# Editing an antibody Fv against a DUF732 domain-containing protein

Target, a DUF732 domain-containing protein from Mycobacteriaceae: MRKTLTAIALLCLATPWSANAEPSKEDRVKAAFQDAGIPATEHHPAMLAFAVCLQRKAATHDAVVASLRSGDLKTFTKDQVESVVTISEQIWCPATDLK

Starting Fv: VH: QVQLPESGPRLVKPSETLSLTCSVSGESINTNNFAWTWIRQHPGKGLEWIGNIFYSGSTNYSPSLKTRLTISIDTSKNQFYLRLNSATAADTAVYYCARSWYYIFDGIERAGGMNVWGQGTTVTVSS VL: DIVMTQSPLSLPVTPGEPASISCRSSQSLVNSEGFILLDWYLQKPGQSPQLLIYLNMFHASGVPDRFSGSGSGTYFTLKISRVEAEDVGVYYCMQTLQYPHTFGQGTKVEIK

Structure prediction before any mutation:
């Protein structure tokens, strides 16, 4: 009986302070995609944002929108792809990534 | 628009140094957006990673070539280079340069997907 | 070094049919953040290689949507939903998780 209470208490100490932290980039991107009406995909929003940022190292905003519309986001509307790229740039991409 | 032509001698004698230049046109090499990679392909064989250089000058080399290999960068000429000392017939291949994305995952500098390739240059090592 | 093993090594195809190429790694290619550090390349006859898929899921610019990557851990698949004549060539997977970067042996796709 005493070991069970001790184990439960140890598990309860794992991360009490995280409940008061500011939202992570992951949480902010997820929320912003939801607010913009972006459909759920098989990828976490953070993975999609990172892929946008990689492409932005090599291409303009408009070129990345065009590439996603013809490829990975072909089922999305133009406004949805525009929002994905804009949100990713605002929340995820370092300024040095933006071509 | 971005192009990476390779250049250098097509015939190299055994024991001499194989030297190649990759000239980057259409963008500046002096950026932390990319890393610069050399790949080779032996006759009738698959692709072999040789190594890469980062904008900082740091390098990663294939262990099998490391003792003979130097990759360097000259930002003023917008070029990066491959030098392979003590060439043998086994170094006969098509050599490609490529642009990779630069990023950091898990505290490690990475040369990601090779998103632009040169046209390739054939180097023959023969007496 | 991470060993990459492709199957099949030769893949005769009929235009309009699906095709599938597998790639197995000697260890997991998933990093601590959940990304799969694997690329797919195509080398068409007489041409330089070109990037098709990066992080095993995203298309390089201009790559048609009939190409897709799937899998995780140590087993990965490149799928071509409807093969076209222009898709012939040698396909390579490459891991970028560790140095040295290593390729699979290649899969030659050719018209039957």
């Amino acid at each position: 009986m005493r070991k069970t209470l001790t184990a439960i208490a140890l598990l309860c100490l794992a991360t009490p302070w995280s409940a008061n932290a500011e939202p992570s980039k992951e949480d902010r991107v997820k929320a912003a995609f939801q607010d913009a009406g972006i459909p759920a995909t098989e990828h976490h929003p953070a993975m999609l944002a990172f892929a946008v940022c990689l492409q932005r190292k090599a291409a303009t905003h408009d070129a990345v929108v065009a590439s996603l519309r013809s490829g990975d986001l072909k089922t999305f509307t133009k406004d949805q792809v525009e929002s994905v790229v804009t949100i990713s740039e605002q929340i995820w991409c370092p300024a040095t990534d933006l071509k | 628009q971005v192009q990476l032509p390779e250049s250098g001698p097509r015939l190299v004698k055994p024991s001499e140094t194989l030297s190649l230049t990759c000239s980057v046109s259409g963008e500046s090499i002096n950026t932390n957006n990319f890393a610069w990679t050399w790949i080779r392909q032996h006759p009738g064989k698959g692709l072999e990673w040789i190594g890469n250089i980062f904008y900082s000058g740091s390098t990663n080399y294939s262990p099998s070539l490391k003792t003979r290999l130097t990759i360097s960068i000259d930002t003023s000429k917008n070029q990066f280079y491959l030098r392979l000392n003590s060439a043998t017939a086994a170094d006969t291949a098509v050599y490609y340069c490529a642009r990779s994305w630069y990023y950091i995952f898990d505290g490690i500098e990475r040369a990601g997907g090779m998103n632009v390739w040169g046209q390739g240059t054939t180097v023959t090592v023969s007496s | 070094d991470i060993v990459m093993t492709q199957s099949p090594l030769s893949l005769p195809v009929t235009p309009g049919e699906p095709a599938s190429i597998s790639c197995r790694s000697s260890q997991s290619l998933v990093n601590s953040e959940g990304f799969i550090l694997l690329d797919w390349y195509l080398q068409k006859p007489g041409q330089s290689p070109q990037l098709l898929i990066y992080l095993n899921m995203f298309h390089a610019s201009g790559v048609p949507d009939r190409f897709s990557g799937s899998g995780s851990g140590t087993y990965f698949t490149l799928k071509i939903s409807r093969v076209e004549a222009e898709d012939v060539g040698v396909y390579y997977c490459m891991q970028t998780l560790q140095y040295p970067h290593t390729f699979g042996q290649g899969t030659k796709v050719e018209i039957k």

The site is mostly helical, with a hydrophobic patch formed by target Met47, Leu48, Phe50, Ala51 and Leu54. Polar target residues border it, including His43, Gln55, Lys57, Asp72 and Lys74. The heavy chain covers the Lys57 end, the light chain covers the Met47 end, and both reach Phe50 and Leu54. Numbering runs sequentially along each chain, following no antibody scheme.

Every structure and outcome here is computed; nothing is measured. Each mutant is compared with the incumbent, the best design so far.

## Light-chain Y54L + L55Y

What happens when neighboring tyrosine and leucine trade places?

Result: Y54L + L55Y is predicted to be strongly deleterious. In the incumbent, light-chain Tyr54 lies against target Ala51 and Leu54 and hydrogen-bonds to Gln55, while light-chain Leu55 meets target Phe50. The mutant cannot be placed reliably. Leucine lacks tyrosine's hydroxyl and the new ring may crowd the patch, so either edit could be responsible.

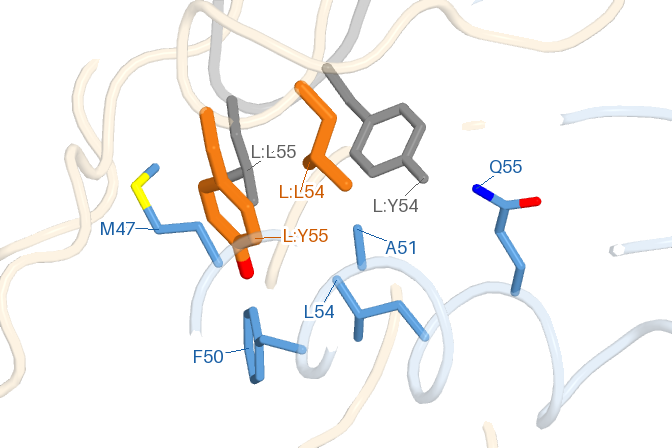
Light-chain Y54L + L55Y near target Met47, Phe50, Ala51, Leu54 and Gln55, with old side chains gray, new ones orange and target residues blue. Throughout, dashed lines are the polar contacts of just the one model drawn; some don't hold up in repeat predictions, and the text doesn't count them.

## Light-chain S61G

Does removing this small CDR-L2 side chain matter?

Result: S61G is predicted to be neutral and is not kept. Serine and glycine both only graze target Ser67, so there appears to be little to lose.

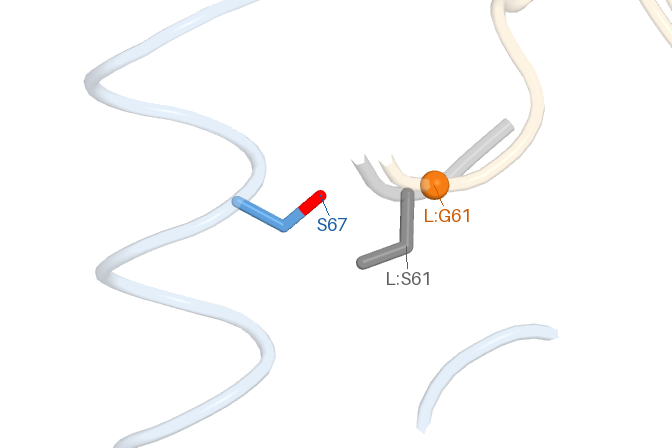
Light-chain S61G beside target Ser67.

## Heavy-chain F34Y + Y102N

What follows from adding a hydroxyl in CDR-H1 and replacing a CDR-H3 ring with an amide?

Result: F34Y + Y102N is predicted to impair binding severely. Heavy-chain Phe34 rests on target Lys57 and Ala58 in the incumbent, and the backbone of heavy-chain Tyr102 hydrogen-bonds to that lysine. The mutant has no dependable pose, and this pair alone cannot apportion the blame.

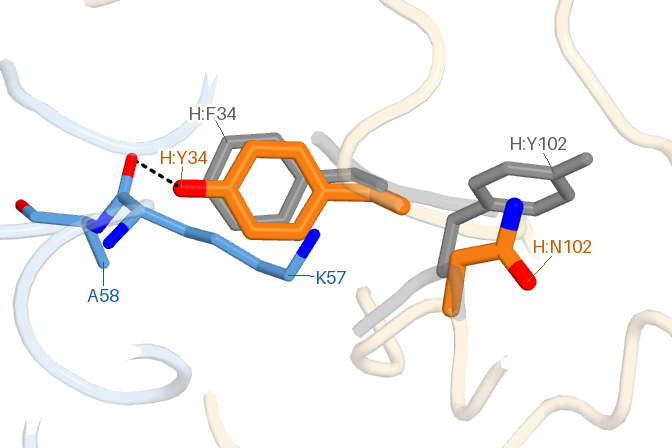
Heavy-chain F34Y + Y102N with target Lys57 and Ala58.

## Heavy-chain Y103M

How does a flexible methionine compare with an aromatic ring in CDR-H3?

Result: Y103M is expected to reduce affinity. Heavy-chain Tyr103 covers target Phe50 and Leu54, whereas methionine meets target Met47 in a shifted pose. Hydrophobic character alone apparently does not reproduce the ring's fit.

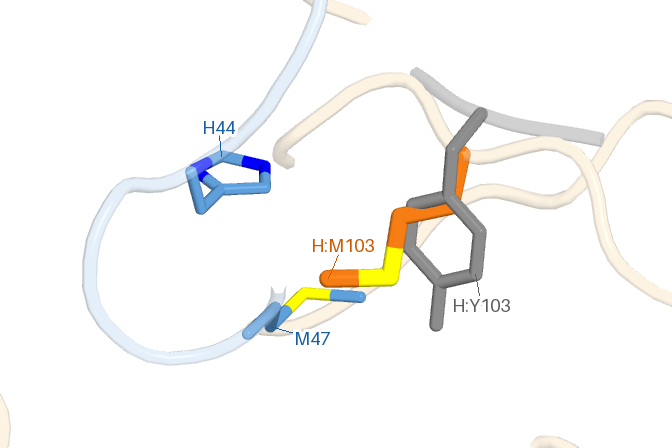
Heavy-chain Y103M near target His44 and Met47, with the old binder laid onto the new pose.

## Heavy-chain N33Y

What does a large ring do in place of this CDR-H1 amide?

Result: N33Y is predicted to destabilize the complex greatly. Heavy-chain Asn33 nestles against target Lys57 and hydrogen-bonds to its backbone; with tyrosine, no trustworthy pose emerges. A bond to the target backbone demands close spacing, which the much longer side chain probably cannot keep.

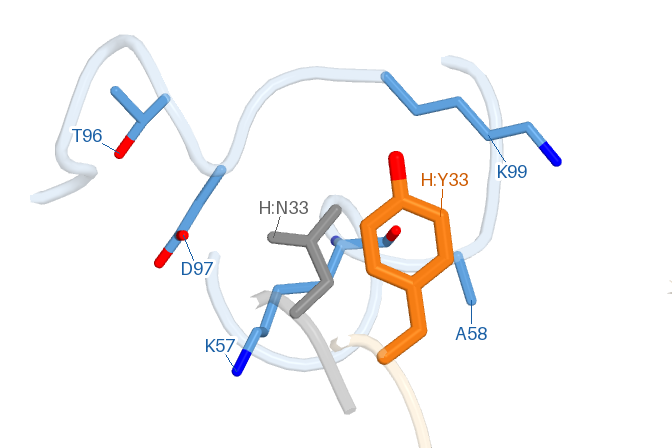
Heavy-chain N33Y among target Lys57, Ala58, Thr96, Asp97 and Lys99.

## Heavy-chain Y103M + light-chain E33M

How does the CDR-H3 methionine fare alongside another in CDR-L1?

Result: Y103M + E33M is predicted to be highly deleterious. It removes the ring lying on target Phe50 and Leu54, along with a glutamate that just brushes target Met47, and leaves the pose uncertain. The drop exceeds that for Y103M alone, suggesting an added cost of E33M that the faint contact does not explain.

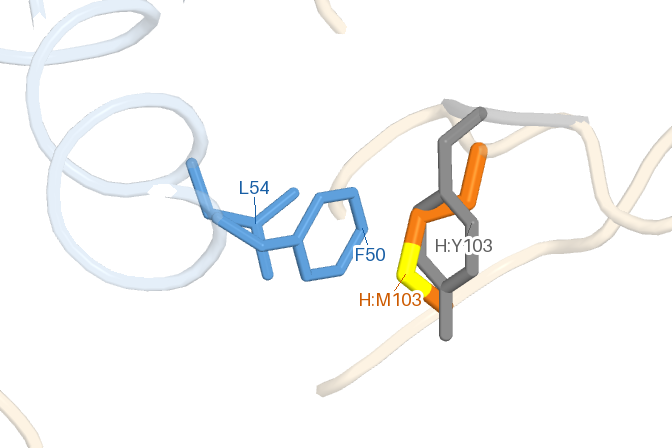
Heavy-chain Y103M near target Phe50 and Leu54, with the mutant laid onto the incumbent's pose.

## Heavy-chain Y102S

What happens when this CDR-H3 tyrosine shrinks to serine?

Result: Y102S is predicted to improve binding, and the mutant becomes the incumbent. Both residues hydrogen-bond to target Lys57 through their backbone, an interaction that needs no ring. The unchanged contact does not explain the gain, though serine may suit the loop's shape better.

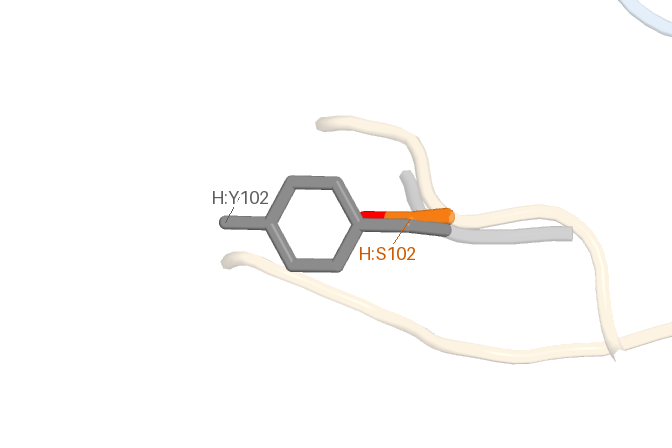
Heavy-chain Y102S, with no target residue near enough to be drawn.

## Heavy-chain F34V + light-chain S61R

What comes of a smaller hydrophobe in CDR-H1 and a positive charge in CDR-L2?

Result: F34V + S61R is expected to reduce affinity sharply. In the incumbent, heavy-chain Phe34 sits on target Lys57 and Ala58, while light-chain Ser61 hardly reaches target Ser67. The mutant's placement is unreliable. Valine may be too short to replace the ring, or arginine may fit poorly at the rim.

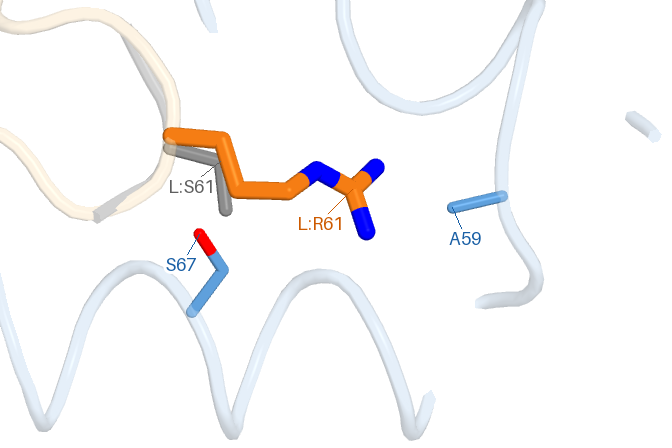
Light-chain S61R near target Ala59 and Ser67, with the mutant laid onto the incumbent's pose.

## Heavy-chain Y103S + light-chain F35M

What if two aromatic residues give way to serine and methionine?

Result: Y103S + F35M is predicted to be beneficial, and both edits join Y102S in the incumbent. Light-chain Phe35 contacts target Met47 and Phe50; methionine keeps both and adds Ala46 and Trp92. Heavy-chain Ser103 retains target Phe50 but gives up Leu54. Elsewhere, light-chain Ile36 gains target Met47, and light-chain His59 loses its packing against target Asp72. Methionine's flexible reach is a plausible source of the gain, but neither edit is tested alone.

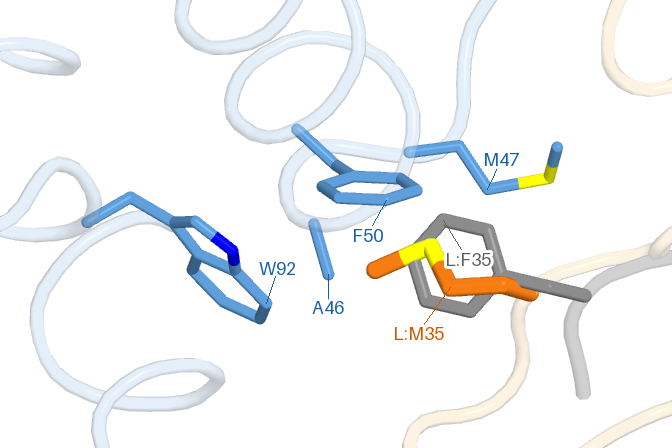
Light-chain F35M with target Ala46, Met47, Phe50 and Trp92.

## Light-chain G34R + M35E

How does CDR-L1 respond to a pair of opposite charges?

Result: G34R + M35E is predicted to impair binding. Light-chain Gly34 only skims target Met47, while arginine lies against target His44. Glutamate keeps just Phe50 among methionine's target partners. Light-chain Leu55 gains target Ala51, but heavy-chain Phe105 leaves target Phe50. A carboxylate is costly to bury and probably suits this nonpolar surface poorly, although the arginine may contribute.

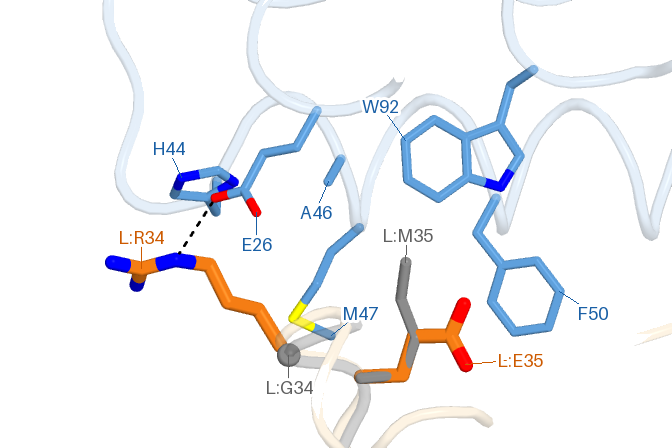
Light-chain G34R + M35E near target Glu26, His44, Ala46, Met47, Phe50 and Trp92.

## Light-chain L55F + F58L

What is the effect of relocating a ring within CDR-L2?

Result: L55F + F58L is predicted to destabilize the complex severely. In the incumbent, light-chain Leu55 touches target Met47 and Phe50, and light-chain Phe58 spans target His43, Met47, Leu48, Ala51 and Asp72. No convincing pose is found for the mutant. Leucine may underfill that broad surface, and phenylalanine may be too bulky at position 55.

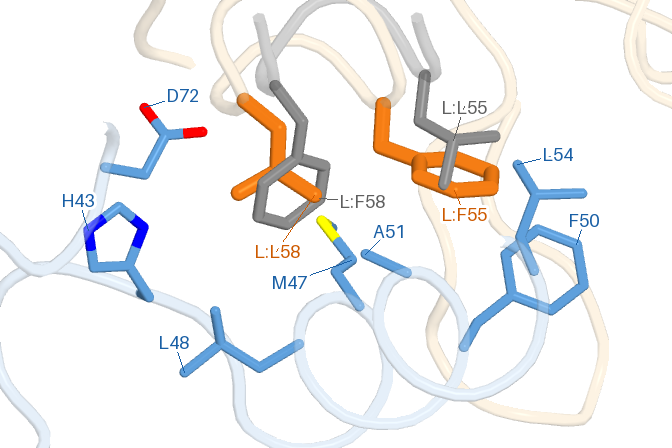
Light-chain L55F + F58L among target His43, Met47, Leu48, Phe50, Ala51, Leu54 and Asp72.

## Heavy-chain G112V

Does giving this CDR-H3 glycine a side chain change anything?

Result: G112V is expected to leave affinity about the same, so the incumbent stays. Glycine has no consistent target contact, whereas valine reaches target Leu54. Heavy-chain Trp101 also gains packing with target Gln55, as does light-chain His59 with target Asp72. Extra contacts need not make a better design.

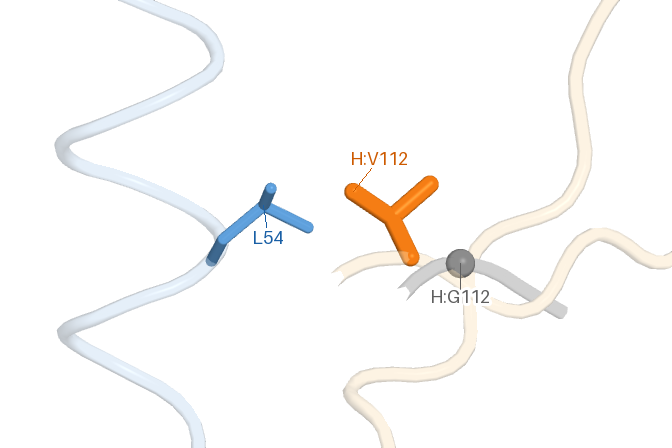
Heavy-chain G112V beside target Leu54.

## Heavy-chain S102Q + light-chain E33H

What happens with a longer polar residue in CDR-H3 and a histidine in CDR-L1?

Result: S102Q + E33H is predicted to be strongly deleterious. In this incumbent, light-chain Glu33 forms a salt bridge with target Lys25, and the heavy-chain Ser102 backbone bonds to target Lys57. The mutant cannot be positioned with confidence. Histidine lacks the negative charge for that bridge and glutamine might disturb the loop, but their effects are not separated.

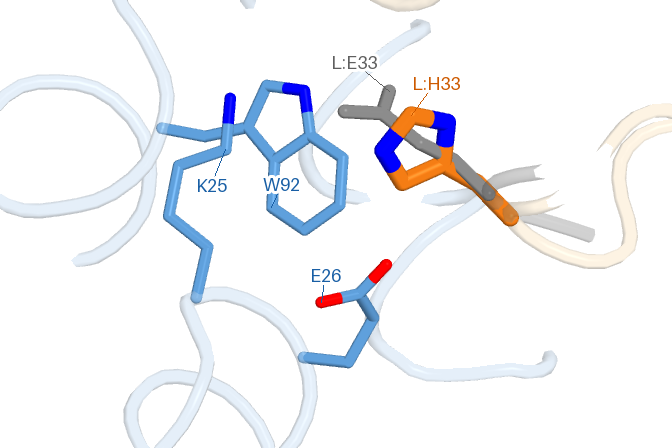
Light-chain E33H near target Lys25, Glu26 and Trp92, with the mutant laid onto the incumbent's pose.

## Heavy-chain F105Y + light-chain M35L

How do an added hydroxyl and a branched hydrophobe fare together?

Result: F105Y + M35L is predicted to be neutral and is not carried forward. Either ring at heavy-chain position 105 meets target Phe50. The new leucine holds target Ala46, Met47 and Phe50 but misses Trp92, while light-chain Leu55 picks up target Ala51. Both positions seem to tolerate similar chemistry, and methionine's contact with Trp92 looks dispensable here.

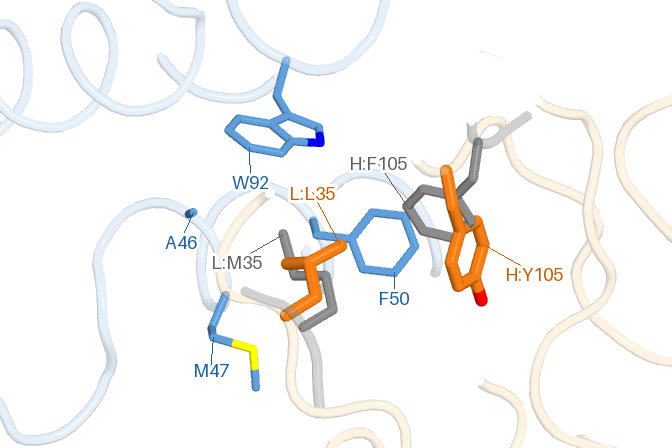
Heavy-chain F105Y + light-chain M35L with target Ala46, Met47, Phe50 and Trp92.

## Heavy-chain F34Y

What does the CDR-H1 hydroxyl do on its own?

Result: F34Y is expected to reduce affinity greatly. Phenylalanine presses against target Lys57 and Ala58, but tyrosine scarcely meets them, and heavy-chain Asn33 loses a hydrogen bond to the backbone of target Asp97. There seems to be no room for the hydroxyl, which could also account for the outcome of F34Y + Y102N.

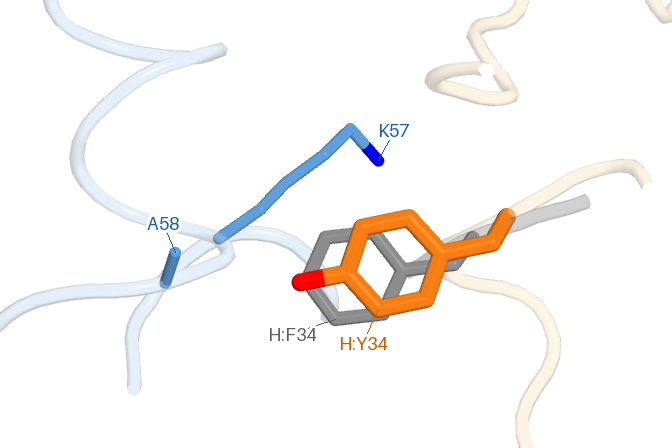
Heavy-chain F34Y beside target Lys57 and Ala58.

## Heavy-chain S103Y + light-chain M57G

What follows from restoring the CDR-H3 tyrosine while removing a CDR-L2 side chain?

Result: S103Y + M57G is predicted to stabilize the complex, making this mutant the incumbent. Tyrosine contacts target Phe50, as serine does. Light-chain Met57 leans on target Met47, whereas glycine only grazes target His43 and Asp72. Light-chain Leu55 gains target Ala51, and heavy-chain Phe105 loses target Phe50. Glycine may let CDR-L2 settle differently, but the contacts give no clear explanation, and neither edit can take sole credit.

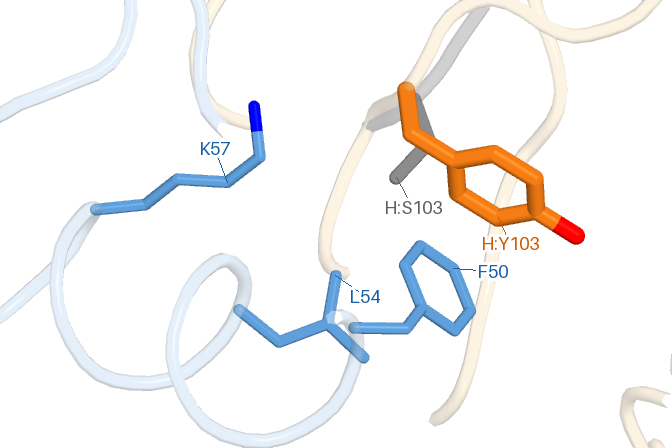
Heavy-chain S103Y with target Phe50, Leu54 and Lys57.

## Heavy-chain Y102S + light-chain F35M + M57G

The best design overall carries these three edits, with heavy-chain position 103 back at tyrosine. It is predicted to bind far better than the starting Fv, and its interface is modelled with confidence.

Final Fv: VH: QVQLPESGPRLVKPSETLSLTCSVSGESINTNNFAWTWIRQHPGKGLEWIGNIFYSGSTNYSPSLKTRLTISIDTSKNQFYLRLNSATAADTAVYYCARSWSYIFDGIERAGGMNVWGQGTTVTVSS VL: DIVMTQSPLSLPVTPGEPASISCRSSQSLVNSEGMILLDWYLQKPGQSPQLLIYLNGFHASGVPDRFSGSGSGTYFTLKISRVEAEDVGVYYCMQTLQYPHTFGQGTKVEIK

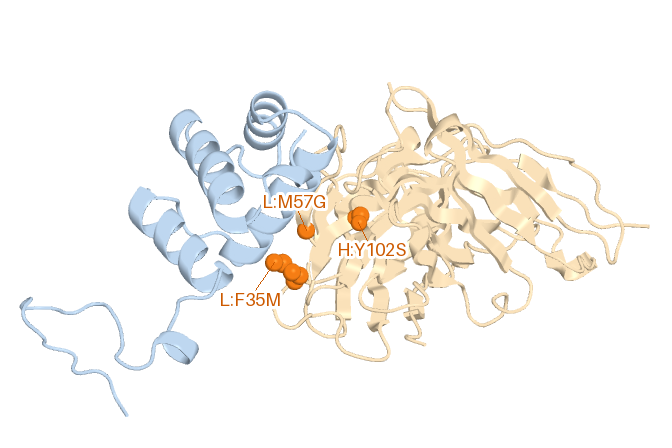
The whole final complex, with the target pale blue, the binder pale orange and side chains that differ from the start as orange spheres.

## What this target wants from a binder

Around target Lys57, the predictions favor a close fit: a short amide at heavy-chain Asn33 and an unsubstituted ring at heavy-chain Phe34. Tyrosine at either is enough for a large predicted loss. Heavy-chain position 102 bonds through its backbone and does best with serine among the residues tried.

Over the hydrophobic patch, they favor a nonpolar residue such as methionine or leucine at light-chain position 35, with light-chain Tyr54, Leu55 and Phe58 left in place. At heavy-chain position 103, tyrosine is preferred to methionine. Serine there and glycine at light-chain position 57 have support only from paired edits.

Heavy-chain Trp101 hydrogen-bonds to the backbone of target Leu54, light-chain His59 bonds to target Asp72, and light-chain Asp65 pairs with target Lys74. These contacts appear in both the starting and final models, though no edit tests them.

The predictions argue against reshuffling the light-chain rings and leucines, adding charges at light-chain positions 34 and 35 together, and, less certainly, replacing light-chain Glu33. Overall, they favor side chains that fit the local surface over those that merely add bulk or contacts.